# A helical minibinder on a GyrI-like domain

The surface this binder covers belongs to a GyrI-like domain-containing protein from a Chloroflexota bacterium. It runs from a helix, across a patch of aromatic side chains and prolines, to a loop rich in acidic residues. The binder has 64 residues, and in the starting design its first helix supplies most of the contacts.

Target sequence: MTQEQHFQFELITWGQARPIVFVRTRTPVEALPAVIGEAYGRIMPHVSAQGVEAVEPPYVAYFNDDMADMDVEIGVVISKAIPGQGDIQVGELPAGQVAACMYKGPYNGVGVAHDALMQWAKAEGHTITGVAYEFYISDPEETAPEDLLTQICHPLAAG

Starting binder sequence: FTLFFFMRIAAQMILDNYPPKIAYKIIEGIRDIILEYFDPEINKEDYEKTIKFLETKMEKLKQQ

Structure prediction before any mutation:
């Protein structure tokens, strides 16, 4: 890592009982921003109608690296479990060890943080499961693109 | 966290990733959905913040 791009890598533990609501879908990378917006537009009315709250920033999880046919989960952690509805699914975030770092900058530059985190985790002797998470922390209405914070998380295999 | 926070996130992703003409059309669609289907008196501050955010970005994109 160069001094111009330095990340603070860490191991964190994701606990149990973090219920989620999500849409799982396939999309080429070019359509992903629009697909994310459409998914949140369907998810959040369901959350509201069930009388629960989104309690963490929104996330996207990537289950493959095929940019022509990305396998993505678009979701949010909620205050308590609710039933699904149609293609709006429910579950829990995985528990266990996670490699994490904070990316600062425009969303389209996030790949650098993913690459650096993966390299660090492997160098530290960990096995990445192949699922990558992005949690969108900053409110873009209040935050310039160069200052946006996105938490990057890569779950690790149990040793 | 509210739907409107999530919509601002999605809109910023669109701005970051698409050429101005394409971004404008998508942002316009999001704004139009909010205006048509959401009650401006529910989560009023967040509603107004979001409409202003989207319209400001649309104006900037129109001028290219």
């Amino acid at each position: 890592m160069t001094q111009e791009q330095h990340f603070q890598f860490e191991l964190i533990t994701w606990g149990q009982a973090r219920p989620i609501v999500f849409v799982r879908t396939r999309t080429p990378v070019e359509a992903l921003p629009a697909v994310i917006g459409e998914a949140y537009g369907r998810i959040m009315p369901h959350v509201s109608a069930q009388g629960v709250e989104a309690v963490e920033p929104p996330y996207v999880a990537y289950f493959n690296d095929d940019m022509a046919d990305m396998d993505v989960e678009i979701g949010v952690v909620i205050s308590k479990a609710i039933p699904g509805q149609g293609d709006i699914q429910v579950g829990e975030l995985p528990a266990g060890q996670v490699a994490a770092c904070m990316y600062k900058g425009p969303y389209n530059g996030v790949g650098v943080a993913h690459d650096a985190l993966m390299q660090w985790a492997k160098a530290e002797g960990h096995t990445i499961t192949g699922v990558a998470y992005e949690f969108y922390i900053s409110d873009p209405e209040e935050t310039a693109p160069e200052d946006l914070l996105t938490q990057i998380c890569h779950p690790l295999a149990a040793g | 966290f509210t739907l409107f926070f999530f919509m601002r996130i999605a809109a910023q992703m669109i701005l970051d990733n698409y050429p101005p003409k394409i971004a404008y059309k998508i942002i316009e669609g999001i704004r139009d959905i909010i205006l048509e289907y959401f009650d401006p008196e529910i989560n009023k501050e967040d509603y107004e913040k979001t409409i202003k955010f989207l319209e400001t970005k649309m104006e900037k994109l129109k001028q290219q």

All structures and outcomes here are computed, and none has been checked by experiment. Each step makes one or two substitutions in the parent, meaning the best design so far, and is judged against it.

## The first helix and its flanking loops

Step 1 pairs F1M with R8K. The binder's F1 lies along target residues A54, V55, E56 and P57, with a backbone hydrogen bond to A54. Its R8 forms a salt bridge with target D139 and rests against P140 and E141. The result is a predicted loss, and the binder can no longer be placed reliably. Methionine lacks the flat ring, and lysine keeps the charge but has fewer ways to hydrogen-bond to a carboxylate. Either could be responsible.

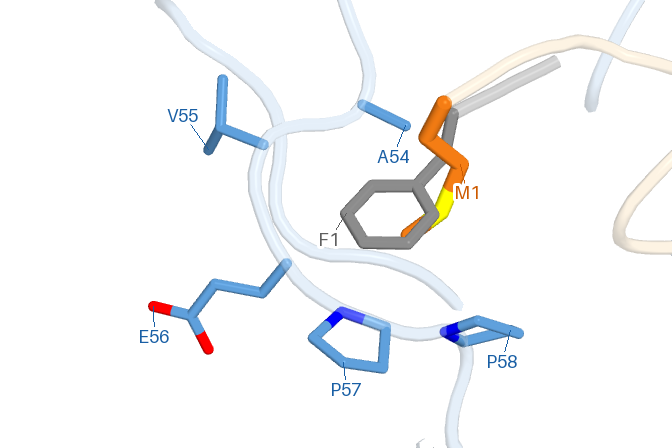
F1M beside target A54, V55, E56, P57 and P58, with the old side chain in gray, the new one in orange and target residues in blue. In every panel, a dashed line is a polar contact in that particular model; the text goes by what most predictions agree on, which may be fewer bonds.

Step 2 makes I9Q in the first helix, where the isoleucine sits against target Y136 and P140. This is predicted to be harmful. Glutamine still reaches Y136 but loses P140. A tyrosine ring and a proline offer mostly nonpolar surface, which probably suits a branched hydrocarbon better than an amide.

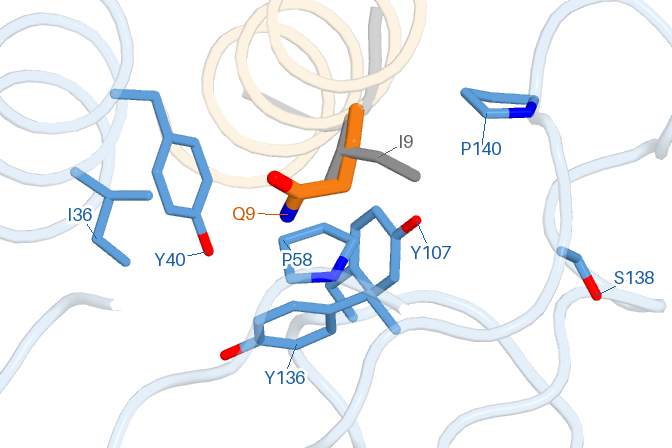
I9Q among target residues including P58, Y107, Y136 and P140.

In step 3, R8I replaces the arginine that pairs with target D139 and lies over P140 and E141. A large predicted loss follows, with no dependable binding pose. Isoleucine is short and uncharged, so the likely cost is the missing positive partner for the acidic loop.

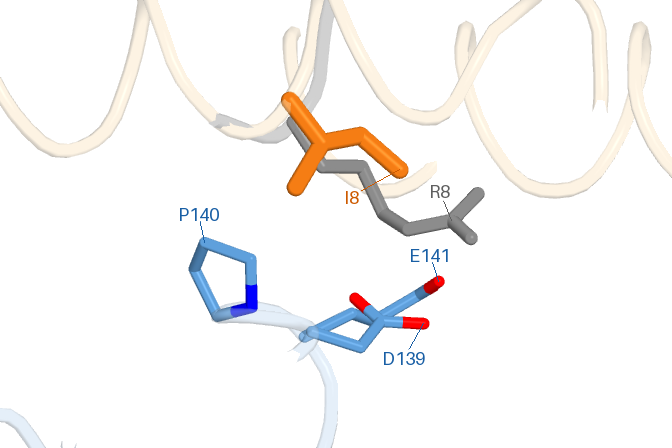
R8I next to target D139, P140 and E141.

Step 4 combines L3N and Y18K, at opposite ends of the first helix. The binder's L3 touches target M44, while its Y18 covers target P33 and hydrogen-bonds to the backbone of E30. Together they are predicted to be harmful, and the binder's position becomes uncertain. Both trade a good packing surface for a more polar side chain, but their shares of the loss cannot be separated.

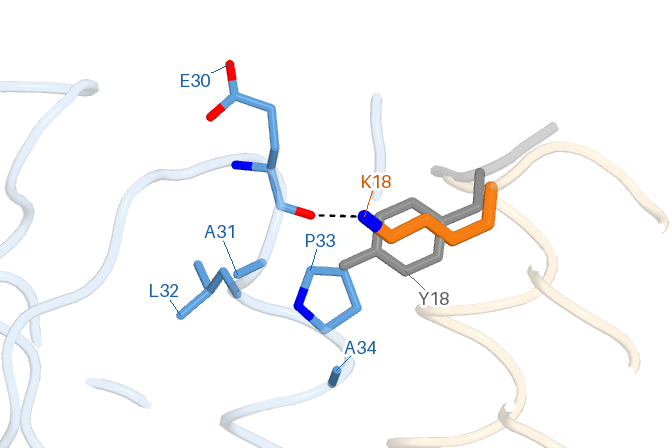
Y18K beside the target stretch from E30 to A34.

## The third helix and the first helix's contact face

Step 5 is E45D, at a position in the binder's third helix that has no consistent contact with the target. It is predicted to be harmless, leaving the design about level with the parent, which stays in place. Aspartate makes no consistent contact either, and shortening an acid away from the target plausibly changes little.

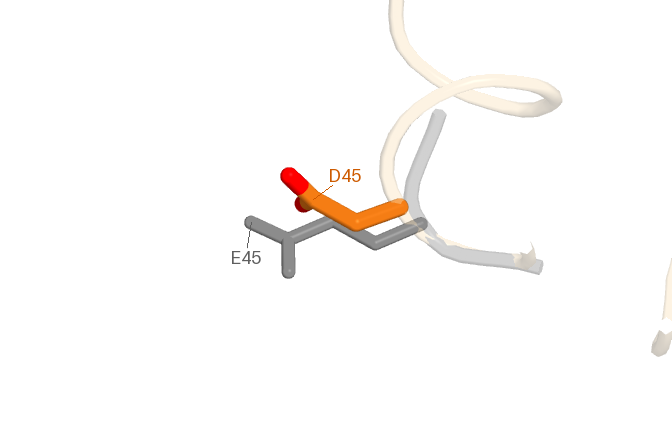
E45D in the binder, with no target residue near enough to be drawn.

Step 6 joins D16L to K49M. The binder's D16 lies against target Y107 and N108, hydrogen-bonding with both. Its K49, in the third helix, makes salt bridges with target D139 and E142 and touches E141. The pair gives a predicted loss. L16 rests on target P106 and Y107 without the hydrogen bonds, and M49 keeps only E141. Binder I26 and F38 pick up target A34 and P45, respectively, but the extra packing apparently fails to repay the polar interactions lost at the two sites.

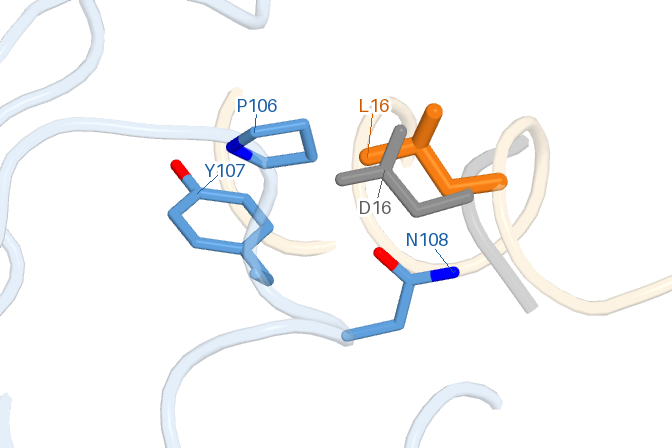
D16L near target P106, Y107 and N108.

Step 7 tries F53Q, changing a third-helix ring that leans on target P140 and E141. The substitution is predicted to be harmful, and no trustworthy pose emerges. Aromatic faces pack well against proline, and a flexible amide is probably a poor replacement.

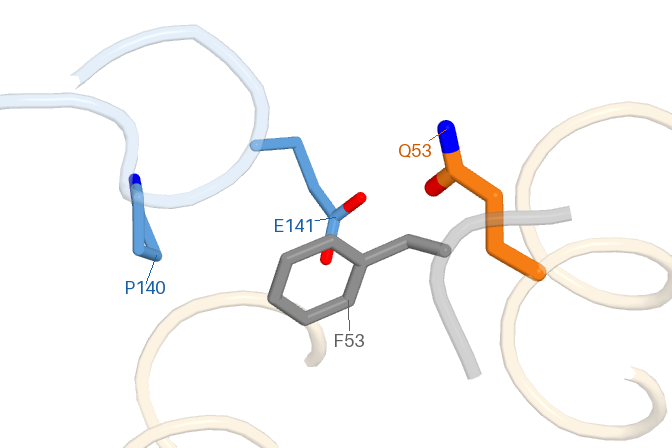
F53Q alongside target P140 and E141.

Step 8 returns to the binder's isoleucine on target Y136 and P140, this time with I9S. Here the outcome is a predicted loss, with the binder's placement left in doubt. Serine is both small and polar, so it likely leaves this nonpolar patch underfilled.

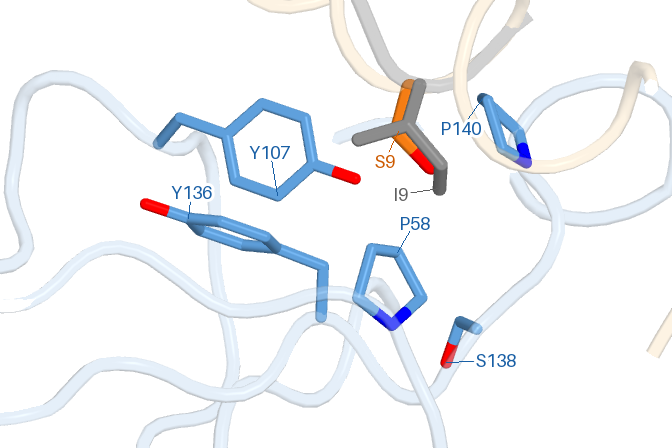
I9S with target P58, Y107, Y136, S138 and P140.

In step 9, F53H puts a different ring where phenylalanine meets target P140 and E141. It is predicted to be harmful, and the complex has no reliable arrangement. Taken with F53Q, this suggests that the site prefers a broad hydrophobic face, which the smaller, more polar histidine does not supply.

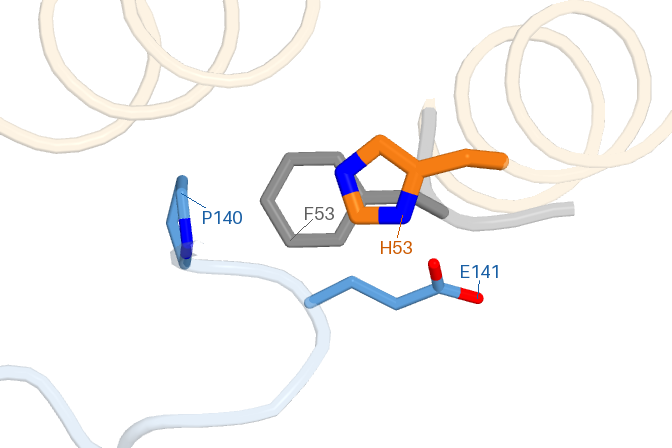
F53H alongside target P140 and E141.

Step 10 makes K49H, replacing the lysine that bridges target D139 and E142 and touches E141. This brings a predicted loss and an uncertain pose. Histidine is shorter and mostly neutral near physiological pH, so it probably serves these acids less well. None of the substitutions so far is carried forward.

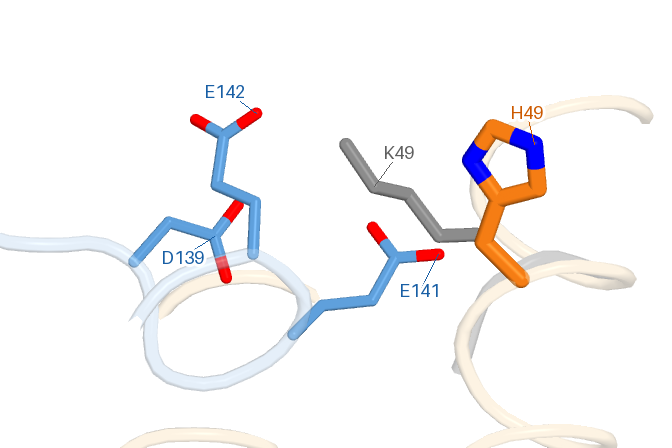
K49H facing target D139, E141 and E142.

## The second helix and the binder's N-terminus

Step 11 is Y37E in the binder's second helix, where the tyrosine holds no steady contact with the target. The result is a predicted gain, and E37 becomes part of the parent. The glutamate has no steady contact at this stage either, although binder M7 now touches target G37. A small shift in how the helices sit is possible, but the contacts do not really explain the gain.

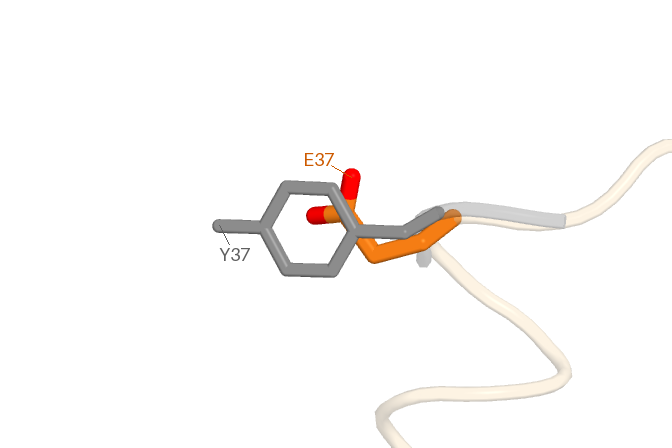
Y37E in the binder, with no target residue within drawing range.

Step 12 brings together F1Y and L15I. The binder's F1 covers the target loop from A54 to P57, whereas its L15, in the first helix, makes no lasting contact. The combination is predicted to be helpful, and both are kept. Y1 preserves the packing and the backbone hydrogen bond to target A54, and I15 remains out of contact. Binder I9 gains target P58, while binder Y18 loses its packing against target E30. A ring at position 1 appears to suit this loop, but neither substitution can be credited alone.

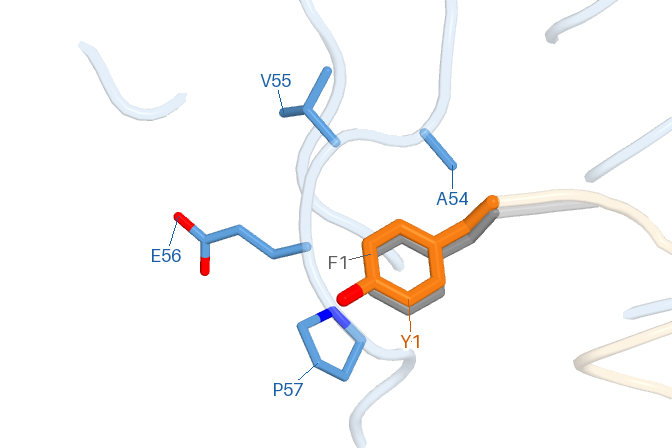
F1Y along target A54, V55, E56 and P57.

## Along the first helix

Step 13 makes I9W, at a residue that now touches target P58 as well as Y136 and P140. The predicted loss is large, and no convincing pose remains. Tryptophan is hydrophobic but probably too bulky for the space. With glutamine and serine also faring worse than isoleucine, both size and nonpolar character seem to matter here.

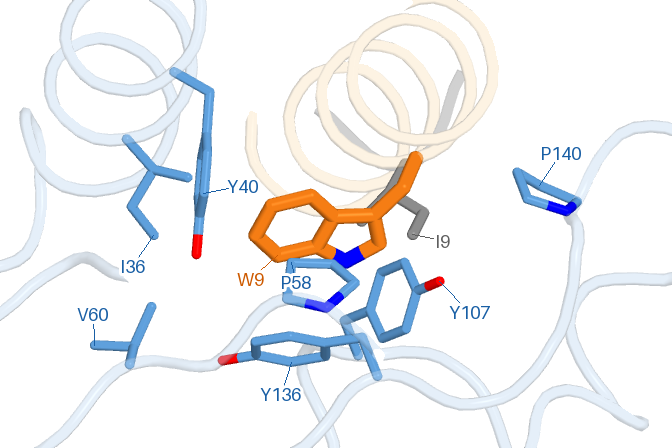
I9W among target residues including Y40, P58, Y107, Y136 and P140.

Step 14 tries R8L on the arginine that pairs with target D139 and rests on P140 and E141. It is predicted to be very harmful. Leucine retains only P140. Elsewhere, binder I9 loses target P58, and binder K49 loses its salt bridge to target E142. As with R8I, the likely lesson is that a hydrocarbon cannot stand in for a long, charged side chain at this loop.

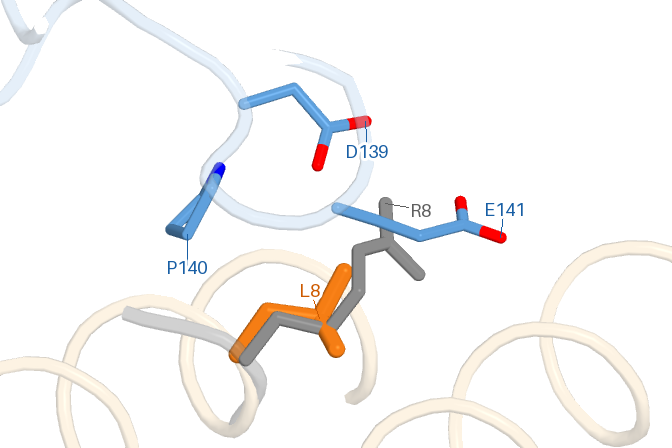
R8L next to target D139, P140 and E141.

Step 15 pairs M7W with Q12F. The binder's M7 touches target G37 and Y40, and its Q12 lies against target Y107 and P140. The outcome is a large predicted loss, with no pose that can be trusted. Two added rings may crowd the contact face, though this step cannot show which matters more.

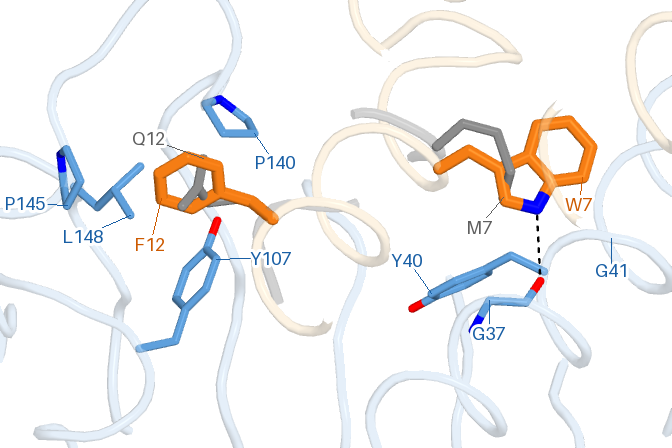
Q12F and M7W, with target residues including G37, Y40, Y107 and P140.

In step 16, F6Q changes a ring set among target Y40, M44, P58 and V76. The prediction is essentially no change, and the parent is retained. Glutamine touches the same residues. Binder L3, M7 and I9 gain target S48, G41 and Y107, respectively, while binder Y1 loses packing on target A54 and V55, and binder I9 loses target P58. These shifts may offset one another. Despite the largely nonpolar surroundings, a ring does not appear essential here.

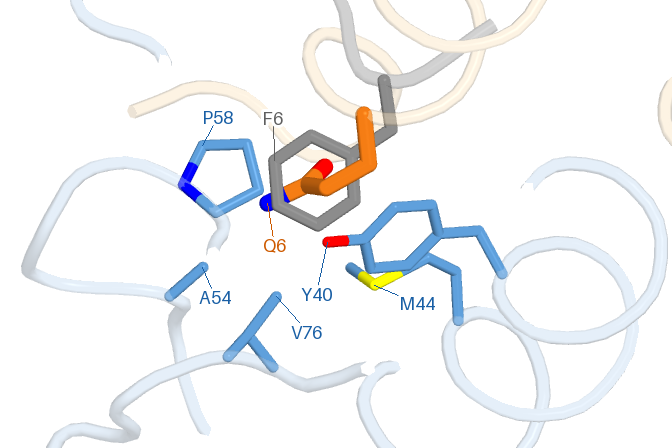
F6Q among target Y40, M44, A54, P58 and V76.

Step 17 makes Q12W alone, where the glutamine meets target Y107 and P140. This is predicted to be strongly harmful. Tryptophan keeps both neighbours and adds target P145, and binder F6, M7 and F38 also gain packing. However, the hydrogen bonds from the backbones of binder Y1 and D16, to target A54 and N108 respectively, disappear. The bulky ring may shift the helix enough to loosen both ends, which would explain how added contacts can accompany a worse design.

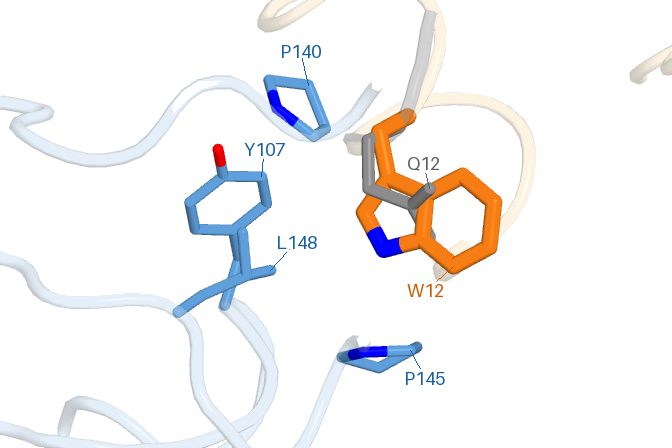
Q12W near target Y107, P140, P145 and L148.

Step 18 is F4R, at a first-helix position with no stable target contact. It produces a large predicted gain and is kept. The arginine makes no stable contact itself. Binder F6 now reaches target A54, binder N17 hydrogen-bonds to target N108, and binder Y18 hydrogen-bonds to the backbone of target A34. Meanwhile binder D16 loses its backbone bond to target N108, and binder K49 loses its salt bridge to target D139 and its packing on E141. Replacing a possibly exposed hydrophobic ring with a charge may favor a better seating of the helix, but the contacts leave the size of the gain unexplained.

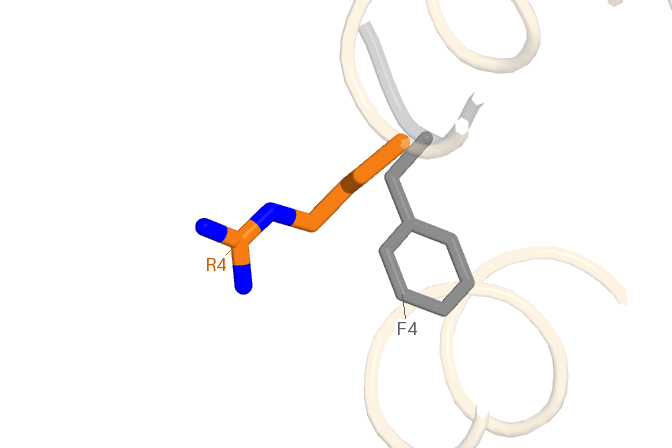
F4R in the binder, with no target residue close enough to appear.

## The complete interface

The best design overall carries F1Y, F4R, L15I and Y37E. It represents a large predicted gain over the start, and its interface is modelled with confidence.

Final binder sequence: YTLRFFMRIAAQMIIDNYPPKIAYKIIEGIRDIILEEFDPEINKEDYEKTIKFLETKMEKLKQQ

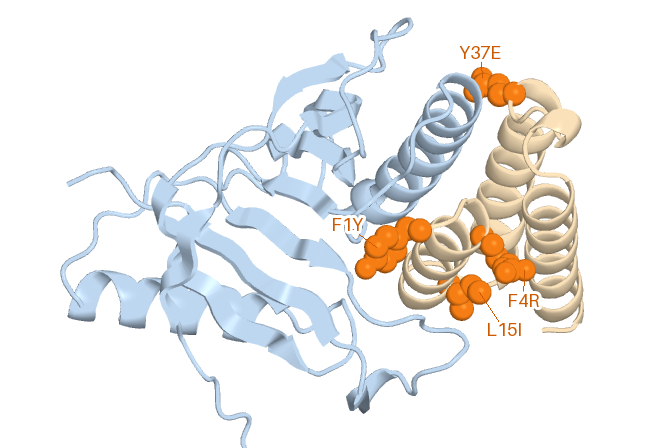
The whole final complex, with the target in pale blue, the binder in pale orange and the side chains that differ from the start as orange spheres.

In this model the binder's second helix and the following loop line the target helix, with binder I26 on target A34, binder I30 and I33 on target E38, and binder E37 and F38 on target P45. Binder K57 forms a salt bridge with target E141.

The predictions favor a binder that meets the target's acidic loop with positive charge, above all an arginine at binder position 8 for target D139. Lysine is preferred to histidine at binder position 49, although its salt bridges vary between models. Around target P140, they favor a medium-sized hydrophobic residue at binder position 9, a phenylalanine at 53 and a slender side chain such as glutamine at 12. The best design also has tyrosines at binder positions 1 and 18, covering the target's A54 loop and P33, though neither was tested alone. Binder position 6 tolerates glutamine as well as phenylalanine, and positions 4 and 37, outside the core of the interface, do better with the charged residues tried than with their original rings. What the predictions advise against is an aliphatic residue at binder position 8, polar replacements at 9 or 53, and tryptophan at 9 or 12.